# Designing a minibinder against citrate lyase acyl carrier protein

The target is the citrate lyase acyl carrier protein of Lacticaseibacillus casei.

Target sequence: MEIKHPATAGTLESSDIQITLSPATSGVAIQLQSSVEKQFGHQIRSVIEATLAKLGIENVAVDANDKGALDCTIKARTIAAVYRASDNKTFDWEEINAWIN

Starting binder: MLKITLSINGETFTIEVEKAKTQKELSKQIFKKALKIAKKVVKKNKEKYATVMALHEDSNGKDVAYGFRKKIQ

Every judgment of binding here is computed from predicted structures, and nothing is measured.

## The binder's strands and the target's helices

The first trial is M53L, on the binder's third strand. The starting design has no reliable docked position, so no contacts can be assigned to Met53. The modelled interface improves slightly, making this the running best. Leu53 rests against target Ala76, Trp93 and Ile100, a nonpolar patch that may suit branched leucine better than flexible methionine.

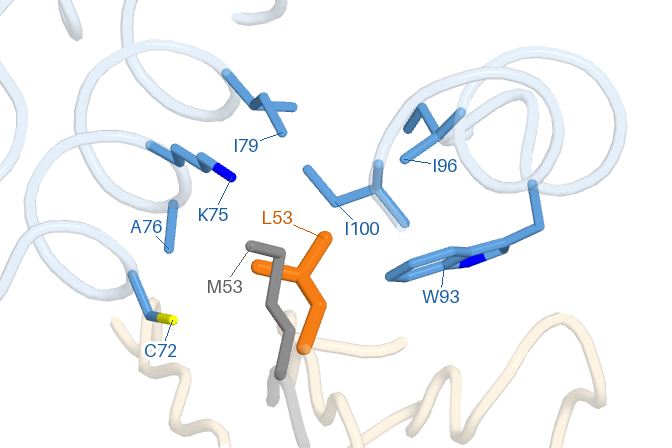
M53L beside target Ala76, Trp93 and Ile100, with the old side chain gray, the new one orange and target residues blue. Here and below, any dashes link polar atoms that lie close in one sampled model; the description keeps to bonds found in a majority of the models.

Next, T5S/R69K alters binder Thr5, which lies against target Trp93, and Arg69, which grazes target Cys72. The result is expected to be a weaker binder. It no longer docks convincingly. Losing threonine's methyl group beside the tryptophan could matter, but the two changes are not separated here.

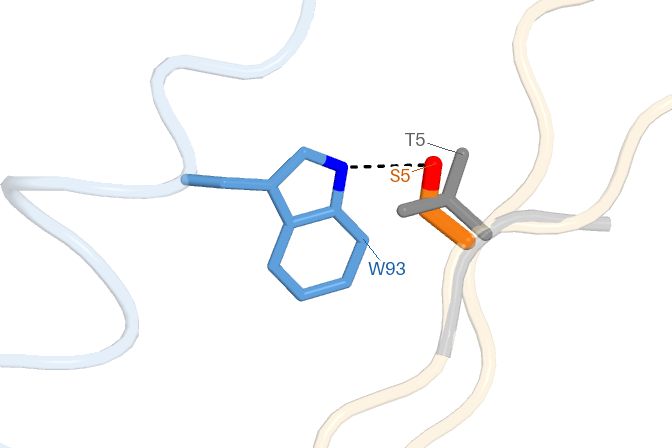
T5S next to target Trp93.

In T51A/A65W/G67N, the most engaged binder residue is Ala65, which sits against target Ala76 and Arg77. Thr51 only brushes target Asn101, and Gly67 target Cys72 and Thr73. The modelled interface deteriorates sharply, leaving no dependable pose. Tryptophan may be too bulky for alanine's space, although the other changes could contribute.

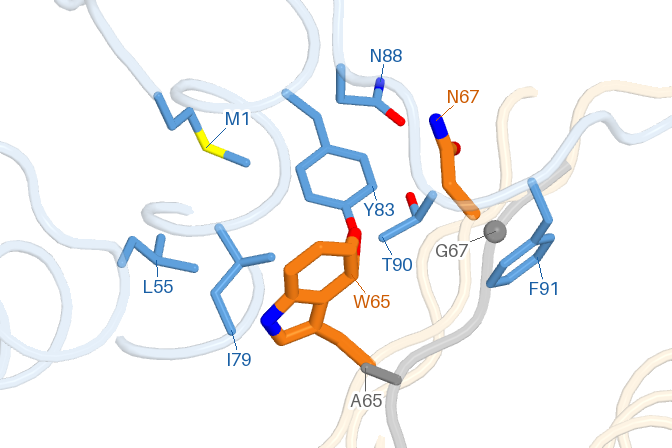
A65W and G67N with target Ile79, Tyr83 and Phe91, the old binder overlaid on the new pose.

S7N/S59K replaces binder Ser7, which touches target Trp93 and hydrogen bonds to target Asn97, and Ser59, a loop residue with no lasting contact. Weaker binding is predicted, and the binder's placement becomes uncertain. Perhaps the longer asparagine cannot reproduce serine's hydrogen-bond geometry, though the lysine's effect is unknown.

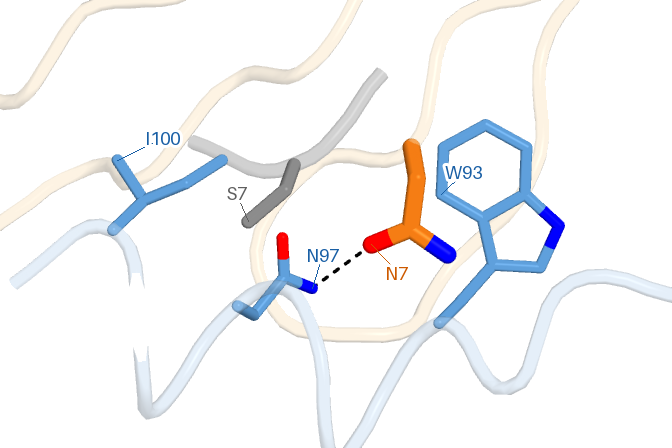
S7N near target Trp93, Asn97 and Ile100.

## The target loop at Lys89 and Phe91, and nearby Trp93

E57V/D63V/V64S spans the binder's third and fourth strands. Neither Glu57 nor Asp63 has a steady partner, and Val64 just reaches target Arg77. The modelled interface improves greatly, and all three changes join M53L in the running best.

Both new valines lie against target Lys89 and Phe91. Val63 also meets target Tyr83 and makes a backbone hydrogen bond to target Arg84, while Ser64 skims target Ala80 and Arg84. Binder Gly61 gains a backbone hydrogen bond to target Lys89, and the binder's first helix gives up its bonds to target Glu13 and Arg77. Valine favors strands and is easier to bury against aromatic rings than a carboxylate, which plausibly explains the gain.

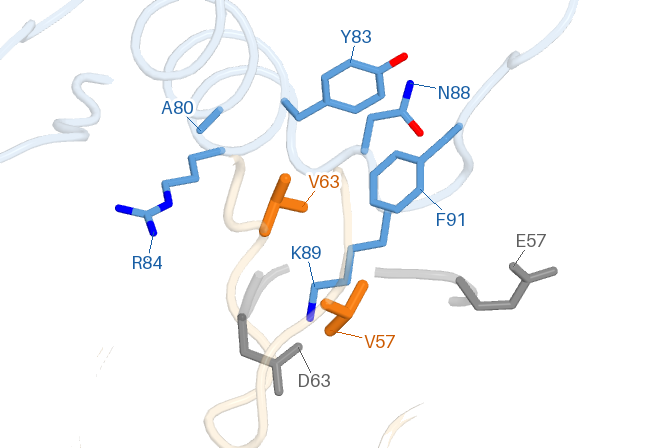
D63V and E57V with target Tyr83, Arg84, Lys89 and Phe91, the old binder overlaid on the new pose.

T5S now comes alone, trimming the binder threonine that lies against target Trp93. This design is expected to be a weaker binder. Ser5 still meets the tryptophan and hydrogen bonds form elsewhere, but binder Leu53 leaves target Ala76, and binder Leu55 leaves target Ile79. The methyl group may help set how the sheet sits.

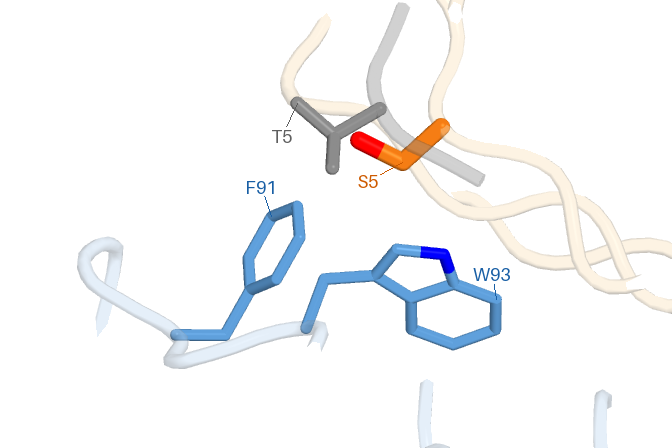
T5S beside target Phe91 and Trp93.

V63D restores aspartate where binder Val63 contacts target Tyr83, Arg84, Lys89 and Phe91. The modelled interface deteriorates greatly. Asp63 keeps the backbone bond and the loop contacts but loses target Tyr83, and binder Val57 comes away from target Lys89 and Phe91. This isolates Val63 as important to the running best, probably because burying a charge here is costly.

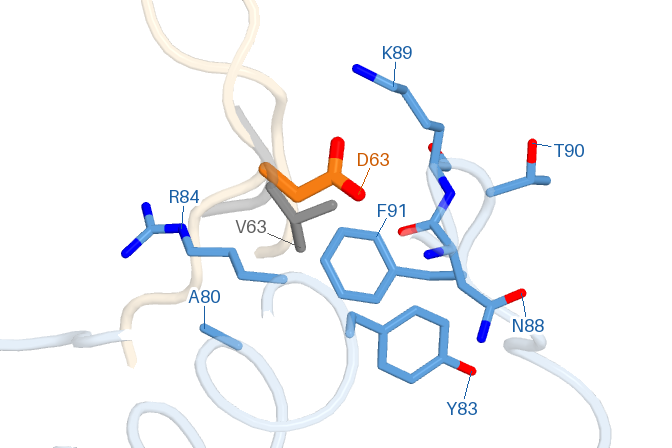
V63D among target Tyr83, Arg84, Lys89 and Phe91.

V63D/R69S replaces the same valine along with binder Arg69, which lightly touches target Cys72. A much weaker binder is expected. Ser69 keeps that marginal contact, but Asp63 now lies by target Ala9 and Gly10 and forms salt bridges with target Arg77 and Arg84. These charge pairs apparently cannot make up for leaving the aromatic patch.

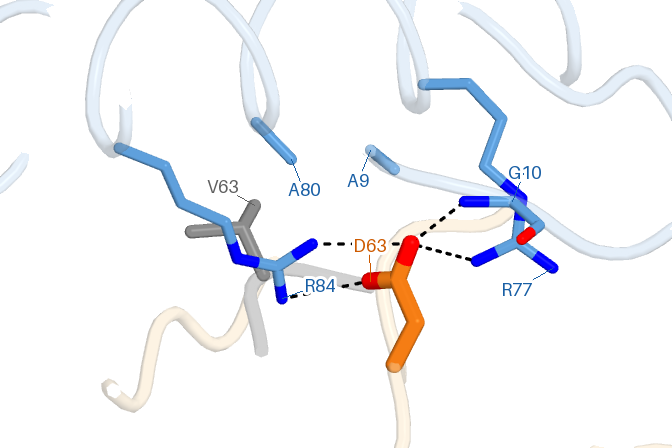
V63D with target Ala9, Gly10, Arg77 and Arg84, the old binder overlaid on the new pose.

With T5I, the binder threonine against target Trp93 becomes larger and wholly nonpolar. The modelled interface deteriorates markedly. Ile5 additionally reaches target Ile96, Asn97 and Ile100, but the binder shifts: Ser7 loses its bond to target Asn97, Leu53 leaves target Ile100, and Leu55 leaves target Phe91. Extra local contact seems to cost the wider fit.

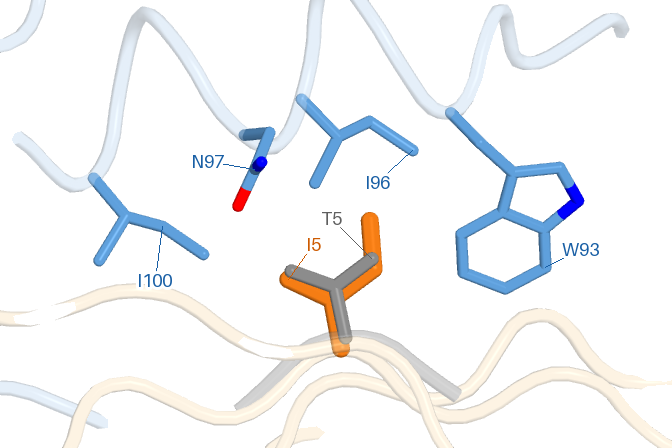
T5I with target Trp93, Ile96, Asn97 and Ile100, the old binder overlaid on the new pose.

L55K/V63Q/F68L changes binder Leu55, nestled among target Ile79, Phe91 and Trp93, along with Val63 on the target's aromatic patch and Phe68, which grazes target Cys72. Far weaker binding is predicted, with no trustworthy pose. Putting charged or polar groups into nonpolar sites is the likely cause, though no single change can be blamed.

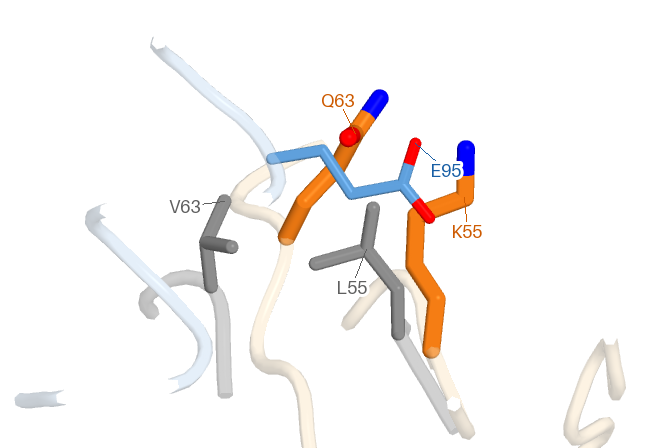
V63Q and L55K with target Glu95, the old binder overlaid on the new pose.

L55I moves the branch point of the binder side chain that meets target Ile79, Phe91 and Trp93. The modelled interface is essentially unchanged in quality, and leucine stays. Ile55 loses target Ile79 but keeps both aromatic partners, which may be enough.

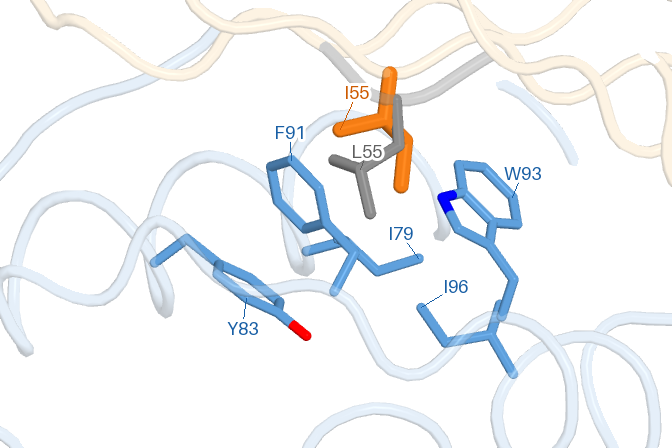
L55I among target Ile79, Phe91 and Trp93.

V63E puts glutamate in place of the binder valine lying against target Tyr83, Lys89 and Phe91. This variant is expected to be a much weaker binder, and it finds no reliable position. Together with V63D, it suggests that the site disfavors an acid of either length.

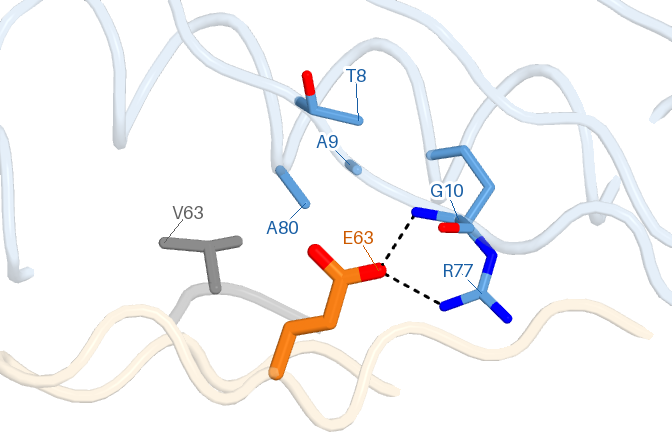
V63E with target Ala9, Gly10 and Arg77, the old binder overlaid on the new pose.

## The helix face around target Ala76

L53I/A65V/F68I introduces side chains that branch close to the backbone. Binder Leu53 currently contacts target Ala76, Ile79, Trp93 and Ile100. Ala65 meets target Ala76 and has a backbone hydrogen bond to target Arg77, while Phe68 brushes target Cys72. The modelled interface deteriorates. Ile53 retains only target Ile100, Val65 adds target Ala80, and Ile68 stays peripheral. Binder Val57 loses the target loop, so the new shapes may keep the sheet from settling.

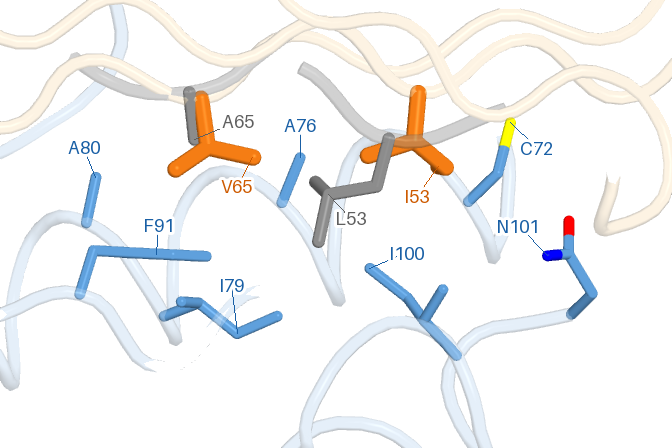
L53I and A65V near target Ala76, Ile79, Ala80 and Ile100.

A65I enlarges only the binder alanine facing target Ala76 and bonded to target Arg77. Binding is predicted to be far weaker. Ile65 keeps those contacts and adds target Ile79, Ala80 and Phe91, but binder Leu53, Leu55 and Val57 all lose some packing. The larger side chain probably acts as a wedge.

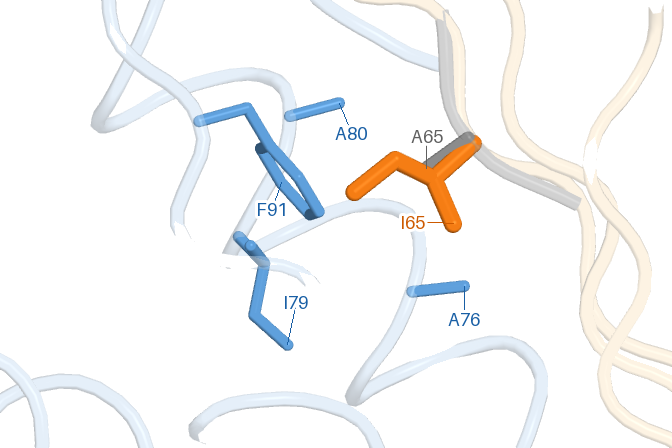
A65I beside target Ala76, Ile79, Ala80 and Phe91.

## The rim and center of the interface

T5W/S7F/K24G places aromatic rings at binder Thr5 and Ser7, both against target Trp93, with Ser7 also bonded to target Asn97. It also removes the side chain of binder Lys24, which skims target Glu13. The modelled interface deteriorates severely, and no clear pose remains. The rings may crowd the target tryptophan, and glycine may destabilize the binder's helix.

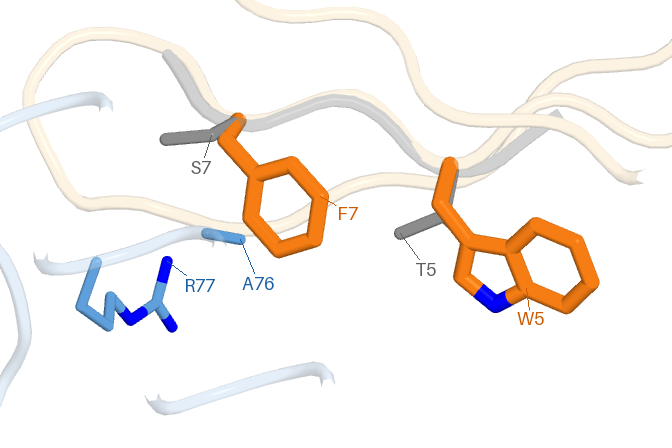
S7F and T5W with target Ala76 and Arg77, the old binder overlaid on the new pose.

S64D adds a charge at binder Ser64, which is in glancing contact with target Ala80 and Arg84. Predicted binding stays about the same, so serine is kept. Asp64 forms a salt bridge with target Arg84, whose benefit may be offset by the cost of drawing both charges away from water.

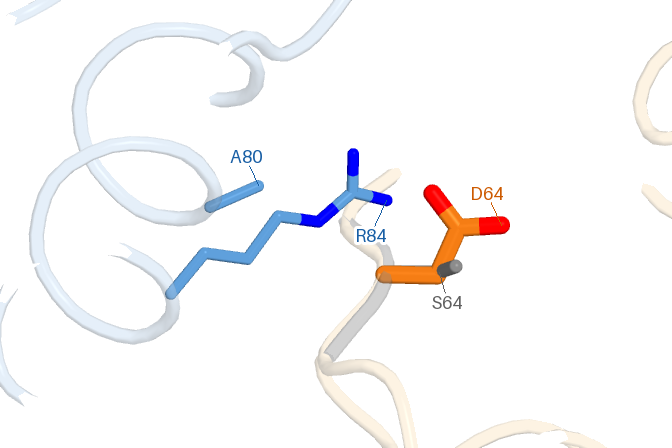
S64D near target Ala80 and Arg84.

N9H/H56Y alters binder Asn9, a loop residue just reaching target Asn101, and His56, which grazes target Phe91. The result is expected to be a stronger binder, and both changes enter the running best. His9 and Tyr56 keep the same faint contacts, while binder Ser64 gains a hydrogen bond to target Arg84. The contacts do not clearly explain the gain, and neither change can be credited alone.

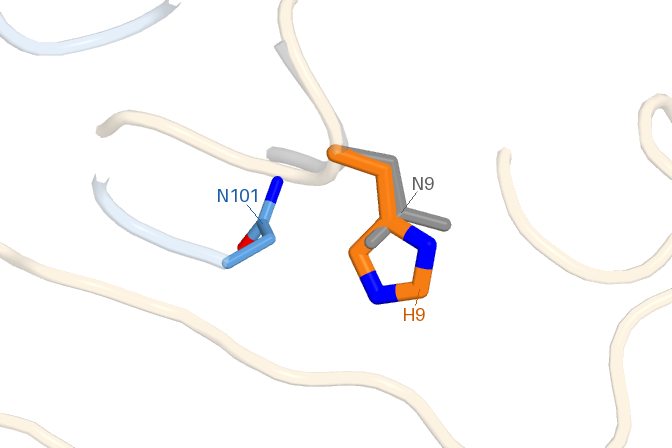
N9H beside target Asn101.

T12L/L55I/G61W replaces binder Thr12, hydrogen bonded to target Asn97; Leu55, set against target Ile79, Phe91 and Trp93; and Gly61, with its backbone bond to target Lys89. The modelled interface deteriorates greatly. Leu12 touches target Trp93 and Asn97 without the hydrogen bond, Ile55 adds target Ile96, and Trp61 keeps the backbone bond. Binder Ser7 loses target Trp93, and binder Leu53 loses target Ile79. Since L55I alone made little difference earlier, suspicion falls on the other changes or the combination.

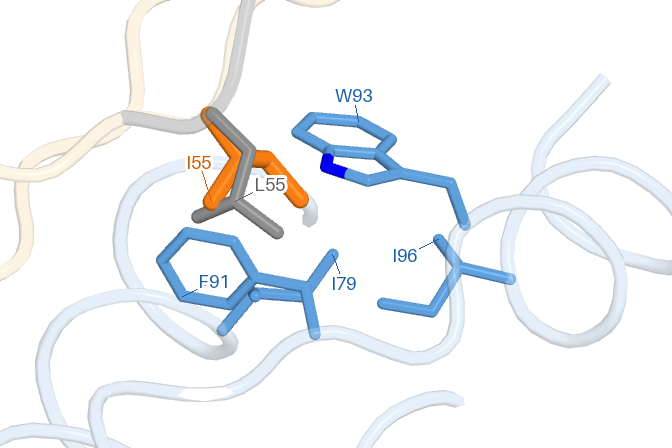
L55I with target Ile79, Phe91, Trp93 and Ile96.

L53Y/A65Y/Y66M changes binder Leu53, now against target Ala76, Ile79 and Ile100; Ala65, at target Ala76 and Arg77; and Tyr66, which brushes target Ala76. A weaker binder is expected. Tyr53 meets target Cys72 and Ile100, hydrogen bonding to the latter's backbone. Tyr65 extends to target Ile79, Phe91 and Ile100, while Met66 remains marginal. Binder Leu55 loses target Ile79 and binder Val57 loses target Phe91, suggesting that the rings displace their neighbors.

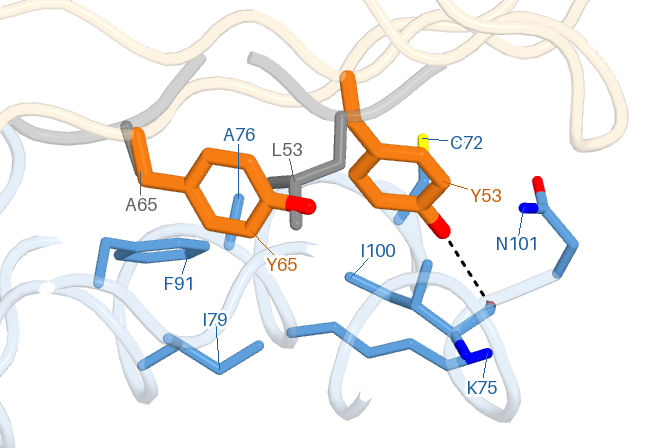
A65Y and L53Y among target Cys72, Ala76, Ile79, Phe91 and Ile100.

## The whole interface

The overall best design carries N9H/M53L/H56Y/E57V/D63V/V64S. Its interface is confidently predicted, and it is expected to be a much stronger binder than the starting design.

Final binder: MLKITLSIHGETFTIEVEKAKTQKELSKQIFKKALKIAKKVVKKNKEKYATVLALYVDSNGKVSAYGFRKKIQ

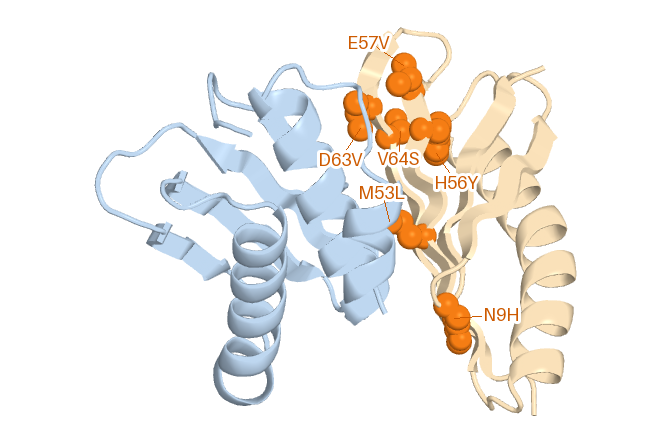
The final complex, with the target pale blue, the binder pale orange and side chains that differ from the start as orange spheres.

The predictions favor a sheet that lays modest nonpolar side chains across the target's helices and adjoining loop. Binder Leu53 covers target Ala76, Ile79 and Ile100. Leu55 meets target Ile79, Phe91 and Trp93, and isoleucine is tolerated in its place. Val57 and Val63 cover target Lys89 and Phe91, with Val63 also reaching target Tyr83. Binder position 65 does best as a small alanine against target Ala76.

Around this center, the models favor small polar residues: binder Thr5 and Ser7 against target Trp93, Ser7 and Thr12 bonded to target Asn97, and serine or aspartate at position 64 beside target Arg84. Backbone hydrogen bonds link binder Gly61, Val63 and Ala65 to target Lys89, Arg84 and Arg77, respectively.

The predictions disfavor an acid at binder position 63, extra bulk at 65, and either serine or isoleucine at 5. Combined changes also caution, less firmly, against charge at 55 and aromatic rings at 5, 7 or 53. Above all, they favor keeping the whole sheet seated over giving any one side chain more contacts.